The target is glutaredoxin from lamiids.

Target sequence: MALAKAKEIVSGNPVVVFSKTYCPFCVSAKDLLSTLGASFKAVELDSENEIHAALAEWTGQRTLPNVFISGKHIGGCDSTTTLHREGNLVPMLTEAGALAKSNEVVS

Starting antibody Fv, with heavy (HC) and light (LC) chains each numbered sequentially: VH: EVQLQQSGAEVVRSGASVKLSCTASGFTVSKAAIHWVKQRPEKGLEWIGWILMGDHIRYVPKFQGKATMTADTSSNTAYLQLSSLTSEDTAVYYCNAETQPNDIPSFYWGQGTLVTVSA VL: DIVMTQSQKFMSTSVGDRVSITCKASQNISGNLAWYQQKPGQSPKLMIYSANTRYTGVPDRFTGSGSGTDFTLTISNMQSEDLADYFCQQVYSLPLTFGAGTKLELK

Predicted structure:
């Protein structure tokens, strides 16, 4: 039940951030995505311990945030930030349909 | 060896300001969420807020304007400044570091700094 | 703010006893509760998180239980080194808040 629900959320949304509302790293990851202008689904696990445990077993990651883009497990705050520093996050968000392709790059 | 070393005890006048330090070794302060906690014997533990360097700061509302949290990457040190001191600010202040290197959590506490506010 | 109530300020006990320390939240916090031990002149030490999970290095005699609003820290076969102040903390919503503490004393 919990794993199936987590997979349904991930498959139904271009970008998913599993989160807890008080968590500093969760706030940081969500704010990075917002600053980039990305749309994402935040799933607050404050009362969802079974979903959190299912994510840990499924992905091997026990920490939050737990980030998915186009159904692919990206990792947590450190992993997401690293992808951005390397120039890989924005292309992934664009391919997922979470960012509009830039019209500023005009032919 | 991972540790947080806090600055020494302070005796300060009412109305003055004080700046407390929390120096990390064994990890970088820029990758940690630094929490500050106030402890008074009769009032217990009060969470002041957290700072995640370069990203985010959150204060408990009652400490907004009283407390200012900062961090300095070059000295690997987090700071707590307390302003307009009153006797209610006499307390031990702890820093606590939450880190997630490679998405694995760790937690560290400093030894505490006693601040005494004199009339 | 969520108020955390530890109704007993002091508890008298003896070595070998079973001791139960209670903590009540002013609203449902699910399992988002931590227990700390603090000895005189020392910083707090995390004992239990997620209501019932022992932190690394914590002896088996420490057991956390409860969910929702009512939580218990139980020490079986109490030892002299367990004489300390014990605090609960909710980690459900900001601001994070602590109970007032329960001090264990020798009878």
């Amino acid at each position: 039940m919990a794993l199936a629900k987590a997979k349904e959320i991930v498959s139904g949304n271009p970008v998913v951030v599993f989160s807890k509302t008080y968590c500093p790293f969760c706030v940081s990851a969500k704010d990075l995505l917002s600053t980039l202008g990305a749309s994402f689904k935040a799933v607050e696990l404050d009362s969802e311990n079974e979903i959190h445990a299912a994510l840990a077993e499924w992905t091997g990651q026990r920490t939050l945030p737990n980030v998915f883009i186009s159904g692919k497990h990206i990792g947590g705050c450190d992993s997401t930030t690293t992808l951005h520093r390397e120039g890989n996050l924005v292309p992934m968000l664009t391919e997922a349909g979470a960012l509009a392709k830039s019209n500023e790059v005009v032919s | 060896e991972v540790q947080l070393q806090q600055s020494g005890a302070e005796v300060v006048r009412s109305g003055a300001s004080v700046k407390l330090s929390c120096t990390a070794s064994g990890f970088t302060v820029s990758k940690a969420a630094i929490h500050w906690v106030k402890q008074r014997p009769e009032k217990g533990l009060e969470w002041i807020g957290w700072i995640l360097m370069g990203d985010h700061i959150r204060y408990v509302p009652k400490f907004q304007g009283k407390a200012t949290m900062t961090a300095d990457t070059s000295s690997n040190t987090a700071y707590l400044q307390l302003s307009s001191l009153t006797s209610e600010d006499t307390a031990v202040y702890y820093c606590n570091a939450e880190t997630q290197p490679n998405d694995i959590p760790s937690f560290y506490w400093g030894q505490g700094t006693l601040v005494t506010v004199s009339a | 703010d969520i108020v955390m109530t530890q109704s007993q300020k002091f508890m008298s006990t003896s070595v070998g006893d079973r001791v139960s320390i209670t903590c009540k939240a002013s609203q449902n916090i699910s399992g988002n509760l931590a227990w700390y031990q603090q000895k005189p002149g020392q910083s707090p030490k995390l004992m239990i998180y997620s209501a019932n999970t022992r932190y690394t290095g914590v002896p088996d005699r420490f057991t956390g239980s409860g969910s929702g609003t009512d939580f218990t820290l139980t020490i079986s076969n109490m030892q002299s080194e367990d004489l300390a102040d014990y605090f609960c903390q909710q980690v459900y919503s900001l601001p994070l808040t602590f109970g007032a503490g329960t001090k264990l004393e020798l009878k």

None of these binders has been made or tested, so all structures and binding effects are predictions.

## Round 1: LC G31Q

LC G31Q, placed in the starting design, our first reference, is predicted to leave binding about where it was. The glycine in CDR-L1 has no steady contact, while glutamine reaches target N49, packing against it and forming a hydrogen bond. The added contact brings no clear benefit, and the reference stays.

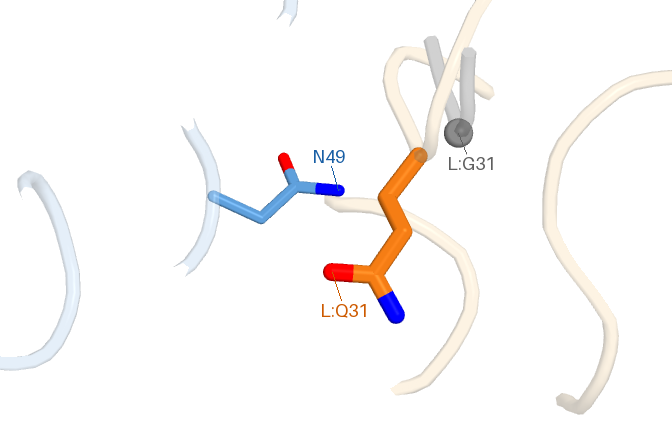
LC G31Q is shown beside target N49, with the old side chain gray, the new one orange and target residues blue. Only one of the repeated predictions is pictured each time, with dashes for its possible hydrogen bonds; a bond that most other predictions lack is treated as absent in the text.

## Round 2: HC E98M/Q100Y

HC E98M/Q100Y seems, in the prediction, to hurt binding severely. In the reference, both CDR-H3 residues pack against target F25, and HC Q100 also touches target T63 and hydrogen-bonds to the backbone of target L64. The variant has no reliable pose, so its contacts cannot show which replacement is responsible. Neither is kept.

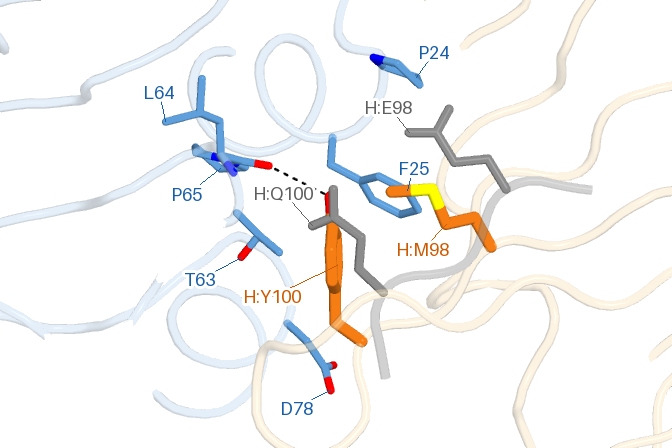
HC E98M/Q100Y is shown with target P24, F25, T63, L64, P65 and D78.

## Round 3: HC S30T

The binder with HC S30T is expected to bind about as avidly as the reference. Neither residue at this CDR-H1 position makes steady contact with the target. LC L94 loses its packing against target Y22 at no evident cost. The reference is unchanged.

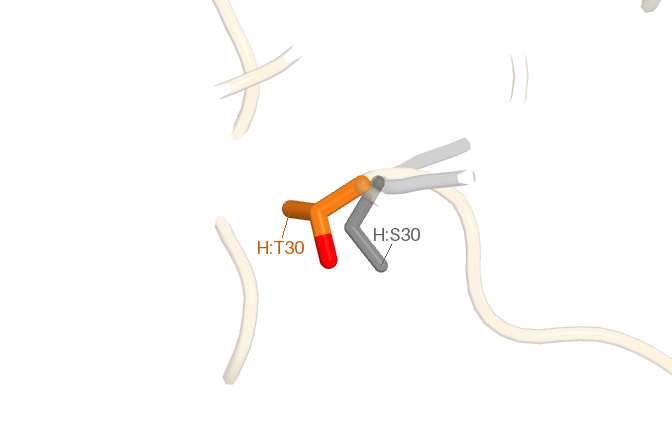
HC S30T is shown with no target residue near enough to draw.

## Round 4: HC Q100M, LC N32R

HC Q100M with LC N32R is a probable impairment of predicted binding. Methionine only grazes target T63, giving up the glutamine's packing and backbone hydrogen bond. In CDR-L1, LC N32 hydrogen-bonds to target K20 and the backbone of target D46, whereas arginine loses both bonds and puts a positive charge near that lysine. Either change could account for the decline, and both are dropped.

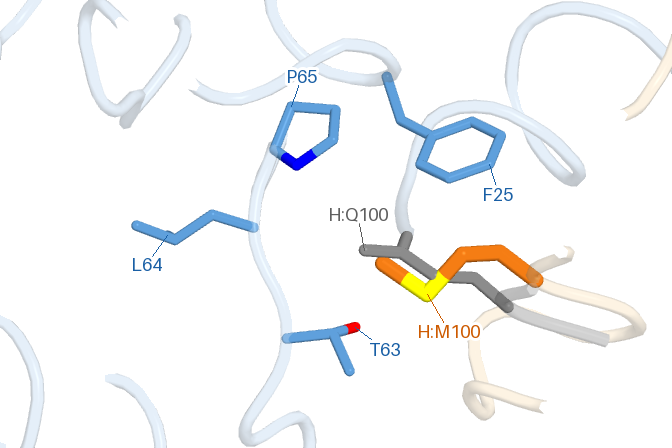
HC Q100M is shown with target F25, T63, L64 and P65.

## Round 5: HC L52E/E98L

For HC L52E/E98L, the computed verdict is strongly destabilizing for binding. HC L52, in CDR-H2, and HC E98 both lie against target F25 in the reference. A carboxylate may be a poor substitute for leucine beside an aromatic ring, but the variant yields no dependable pose to test that idea. The reference stands.

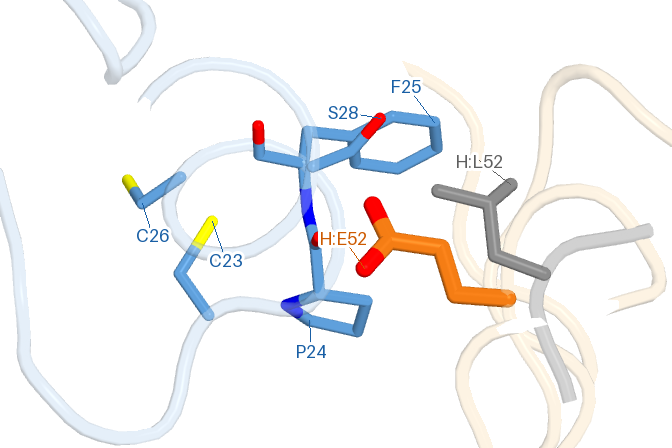
HC L52E, laid onto the reference pose, is shown with target C23, P24, F25, C26 and S28.

## Round 6: HC E98L, LC N32Y

HC E98L with LC N32Y shifts predicted binding very unfavorably. Again no pose can be trusted, and the pair is discarded. Tyrosine may be too large for the site LC N32 occupies between target K20 and D46. However, all three variants lacking HC E98 have lost their pose, so the glutamate may matter more than its packing against target F25 suggests.

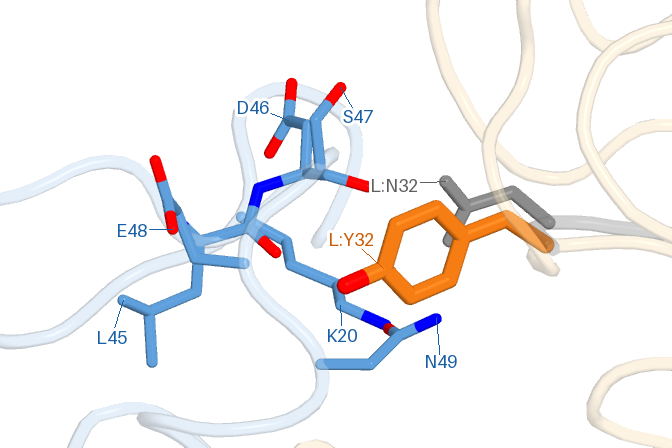
LC N32Y, laid onto the reference pose, is shown with target K20, L45, D46, S47, E48 and N49.

## Round 7: HC D55L

HC D55L seems to matter little for modelled binding. The CDR-H2 aspartate brushes target S28, while leucine packs against both S28 and D31 of the target. HC W50 and D103 gain hydrogen bonds to the target backbone, but HC L52 leaves target F25, and HC H56 loses its packing on target S28 and its bond to target D31. Gains and losses apparently cancel, and the reference stays.

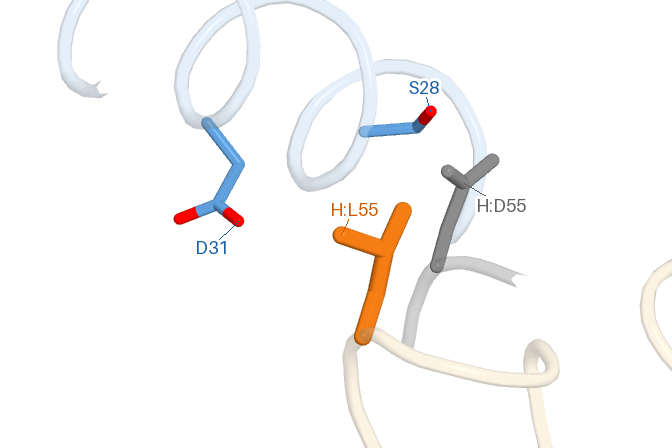
HC D55L is shown with target S28 and D31.

## Round 8: HC Q100D, LC L96A

The binder with HC Q100D and LC L96A is expected to bind less avidly than the reference. The shorter aspartate still meets target F25 but loses target T63 and the bond to target L64. In CDR-L3, alanine cannot keep the leucine's packing against target Y22. The pose shifts, costing HC D103 and LC N32 contacts as well. Neither replacement is retained.

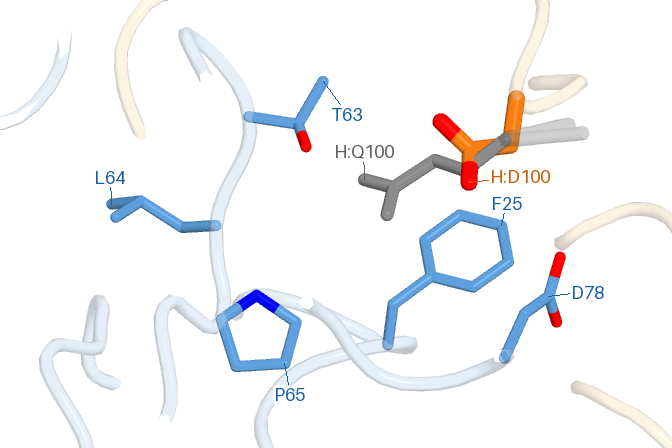
HC Q100D is shown with target F25, T63, L64, P65 and D78.

## Round 9: HC W50Q/Q100Y

HC W50Q/Q100Y probably impairs binding, according to the prediction. The binder adopts a different pose, in which glutamine hydrogen-bonds to target S28 in place of the CDR-H2 tryptophan's packing on target P24 and V27. Tyrosine keeps contact with target F25 but lacks the bond to target L64. Both nonpolar surface and a polar anchor are lost, and the pair is set aside.

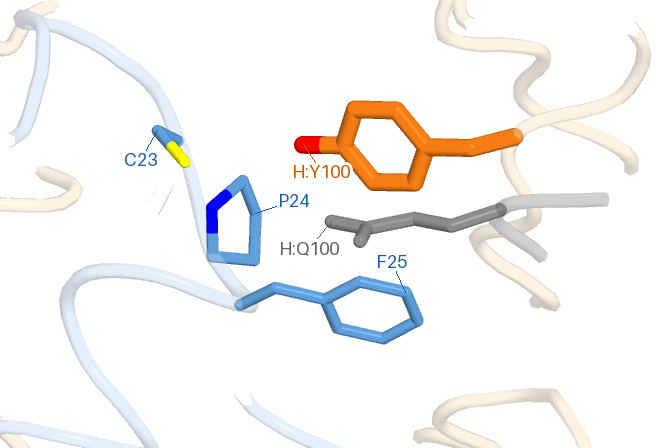
HC Q100Y is shown with target C23, P24 and F25, with the old binder laid onto the new pose.

## Round 10: HC P101L, LC G31N

HC P101L with LC G31N is computed to be stabilizing for binding, and becomes the reference. Neither original residue has a steady contact. Now the CDR-H3 leucine grazes target D78, and asparagine packs against target N49. Reaching that residue did not help in round 1, so the benefit may instead involve freeing the loop from proline, but the two effects cannot be separated.

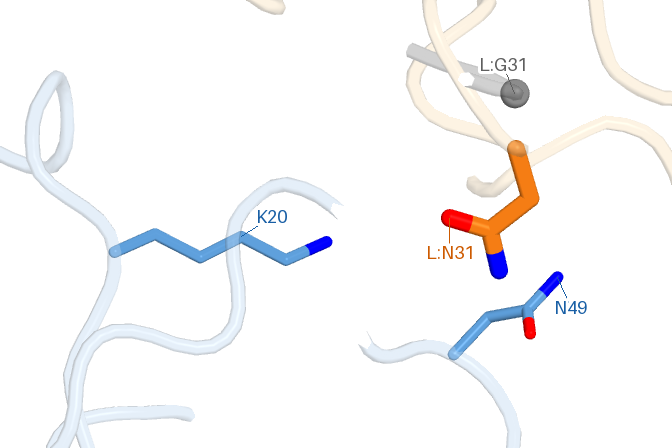
LC G31N is shown with target K20 and N49.

## Round 11: HC Q100I/D103A

HC Q100I/D103A, placed in the new reference, shifts predicted binding sharply for the worse. In the reference, HC D103 in CDR-H3 packs against target Q61 and G76 and hydrogen-bonds with target T63, G76 and S79. Neither new side chain can form hydrogen bonds, which may be why no credible pose emerges. Both are dropped.

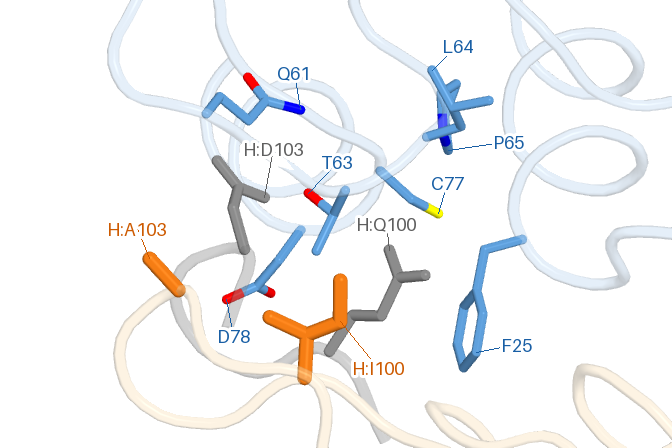
HC Q100I/D103A, laid onto the reference pose, is shown with target F25, Q61, T63, L64, P65, C77 and D78.

## Round 12: HC R58Q/T99S

HC R58Q/T99S appears to hurt predicted binding. The CDR-H2 arginine's light touch on target V27 disappears, while serine in CDR-H3 skims target F25 just as threonine does. These small differences do not explain the decline. The reference holds.

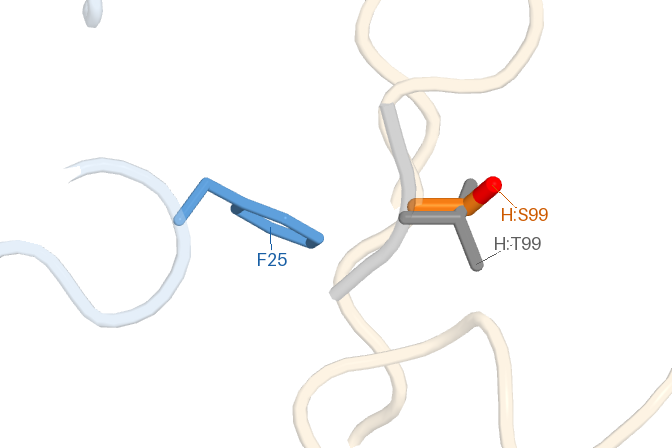
HC T99S is shown with target F25.

## Round 13: HC D103T, LC S30G

The binder with HC D103T and LC S30G is expected to bind less avidly than the reference. Threonine only brushes target R62, abandoning the aspartate's hydrogen bonds, and glycine in CDR-L1 loses most of the serine's contact with target S47. A salt bridge from HC K31 to target D78 and a hydrogen bond from HC E98 to target Y22 apparently fail to compensate. The pair is not kept.

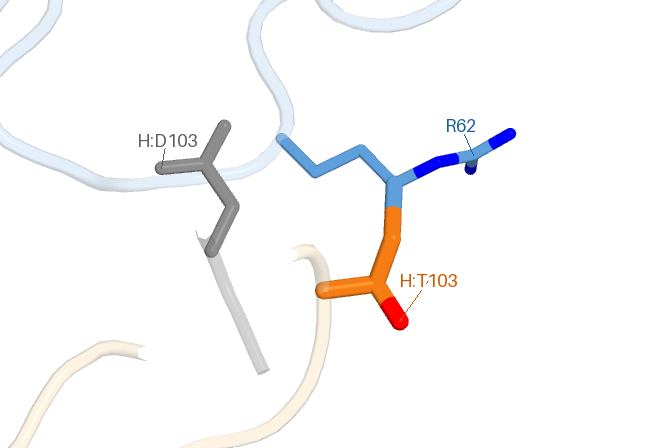
HC D103T is shown with target R62, with the old binder laid onto the new pose.

## Round 14: HC H56N

HC H56N is a probable improvement in modelled binding, and becomes the reference. The CDR-H2 histidine packs against target S28 and D31 and hydrogen-bonds to the latter, whereas asparagine bonds to the backbone of target P24. HC W50 also gains packing on target Y22, and HC K31 a salt bridge to target D78. The smaller amide may let the loop settle better against this helix.

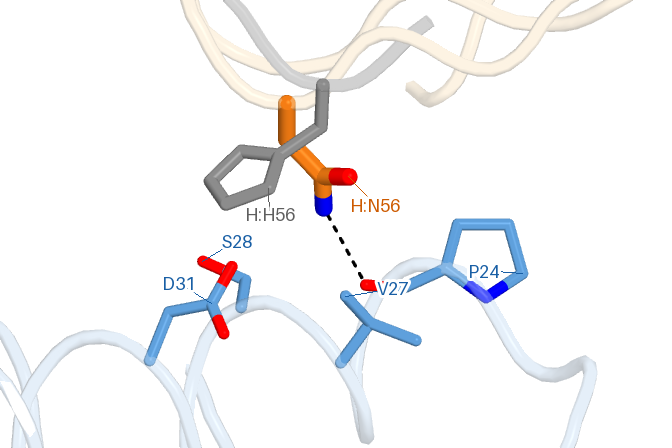
HC H56N is shown with target P24, V27, S28 and D31.

## Round 15: HC M53D/I104T

For HC M53D/I104T, the predicted verdict is stabilizing for binding, and both are carried forward. In CDR-H2, methionine grazes target S28, while aspartate has no steady contact. In CDR-H3, isoleucine skims target R62 and T63, while threonine hydrogen-bonds to that arginine. A hydroxyl plausibly suits this polar neighbor better, although neither replacement is tried alone.

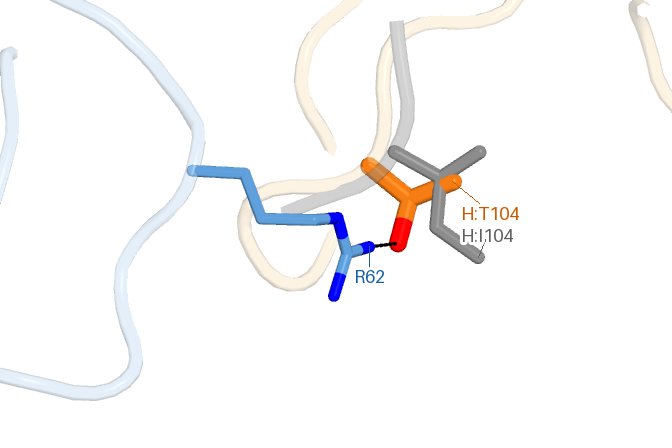
HC I104T is shown with target R62.

## Round 16: HC N56E/R58H

HC N56E/R58H shifts computed binding very unfavorably. In the current reference, HC N56 packs on target V27 and hydrogen-bonds to target S28 and the P24 backbone. Glutamate loses these contacts and lies against target S28 and D31, where the acidic side chains likely repel. Histidine gives up the arginine's slight contact with target V27 and may contribute too, since round 12 also removed HC R58. The reference stays.

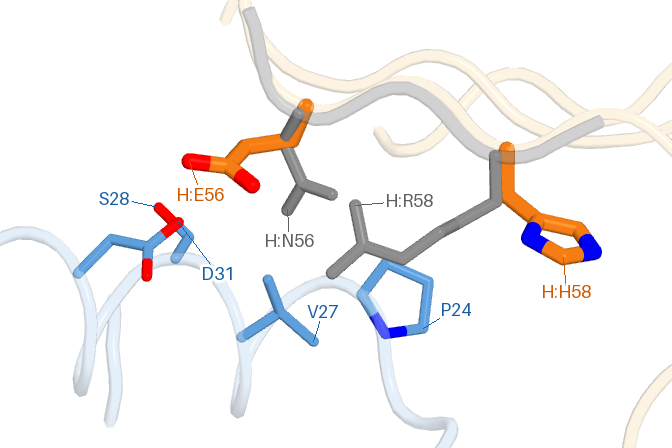
HC N56E/R58H is shown with target P24, V27, S28 and D31.

## Round 17: HC W50L

HC W50L seems to hurt binding in the model. Tryptophan spans target Y22 and P24, but leucine reaches only the proline. HC N56 also loses target V27 and S28, and LC S93 loses target Y22. The broad ring probably both covers this patch and supports neighboring contacts, so it is retained.

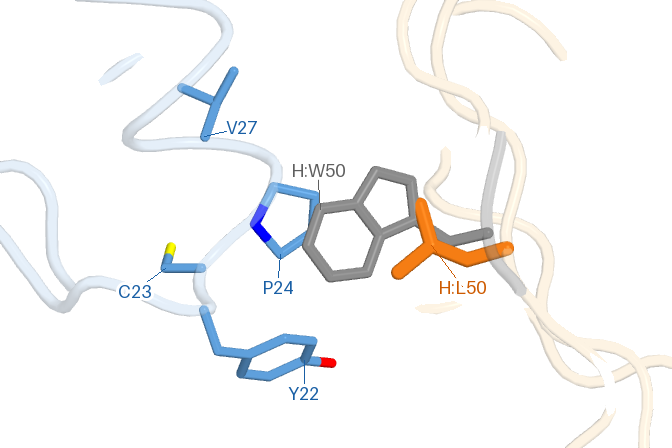
HC W50L is shown with target Y22, C23, P24 and V27.

## What the target asks of a binder

The best design is the reference from round 15, carrying HC M53D/H56N/P101L/I104T and LC G31N. Its interface is modelled with confidence, and its predicted binding is far better than the starting design's.

Final sequence: VH: EVQLQQSGAEVVRSGASVKLSCTASGFTVSKAAIHWVKQRPEKGLEWIGWILDGDNIRYVPKFQGKATMTADTSSNTAYLQLSSLTSEDTAVYYCNAETQLNDTPSFYWGQGTLVTVSA VL: DIVMTQSQKFMSTSVGDRVSITCKASQNISNNLAWYQQKPGQSPKLMIYSANTRYTGVPDRFTGSGSGTDFTLTISNMQSEDLADYFCQQVYSLPLTFGAGTKLELK

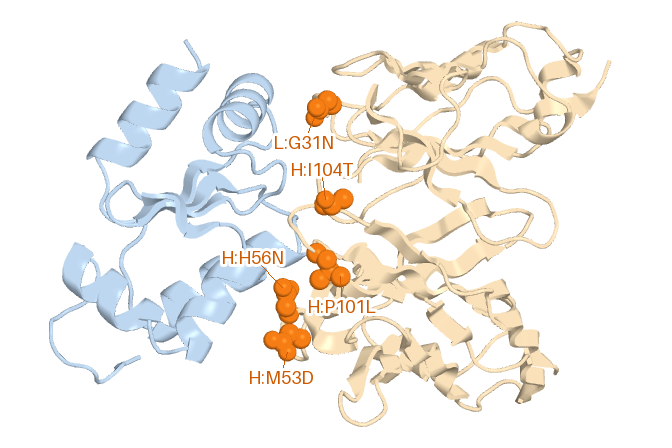
The final complex is shown with the target pale blue, the binder pale orange and side chains that differ from the start as orange spheres.

The predictions favor close packing over target Y22, P24 and F25. HC W50 supplies a large aromatic ring, joined by HC A33, L52 and E98 and LC S93 and L94. Around this patch they favor neutral hydrogen-bonding side chains: HC N56 at target P24 and S28, HC Q100 at the target L64 backbone, HC T104 at target R62, and LC N32 at target K20 and D46. LC S30 and N31 meet target N49.

The predictions also favor keeping HC R58, E98 and D103, though these, like HC Q100 and LC N32, are only ever replaced alongside another residue. They argue against shrinking HC W50, and suggest avoiding a positive charge beside target K20 or a negative one beside target D31. Simply adding contacts at the rim, as LC G31Q and HC D55L do, brings no clear predicted gain.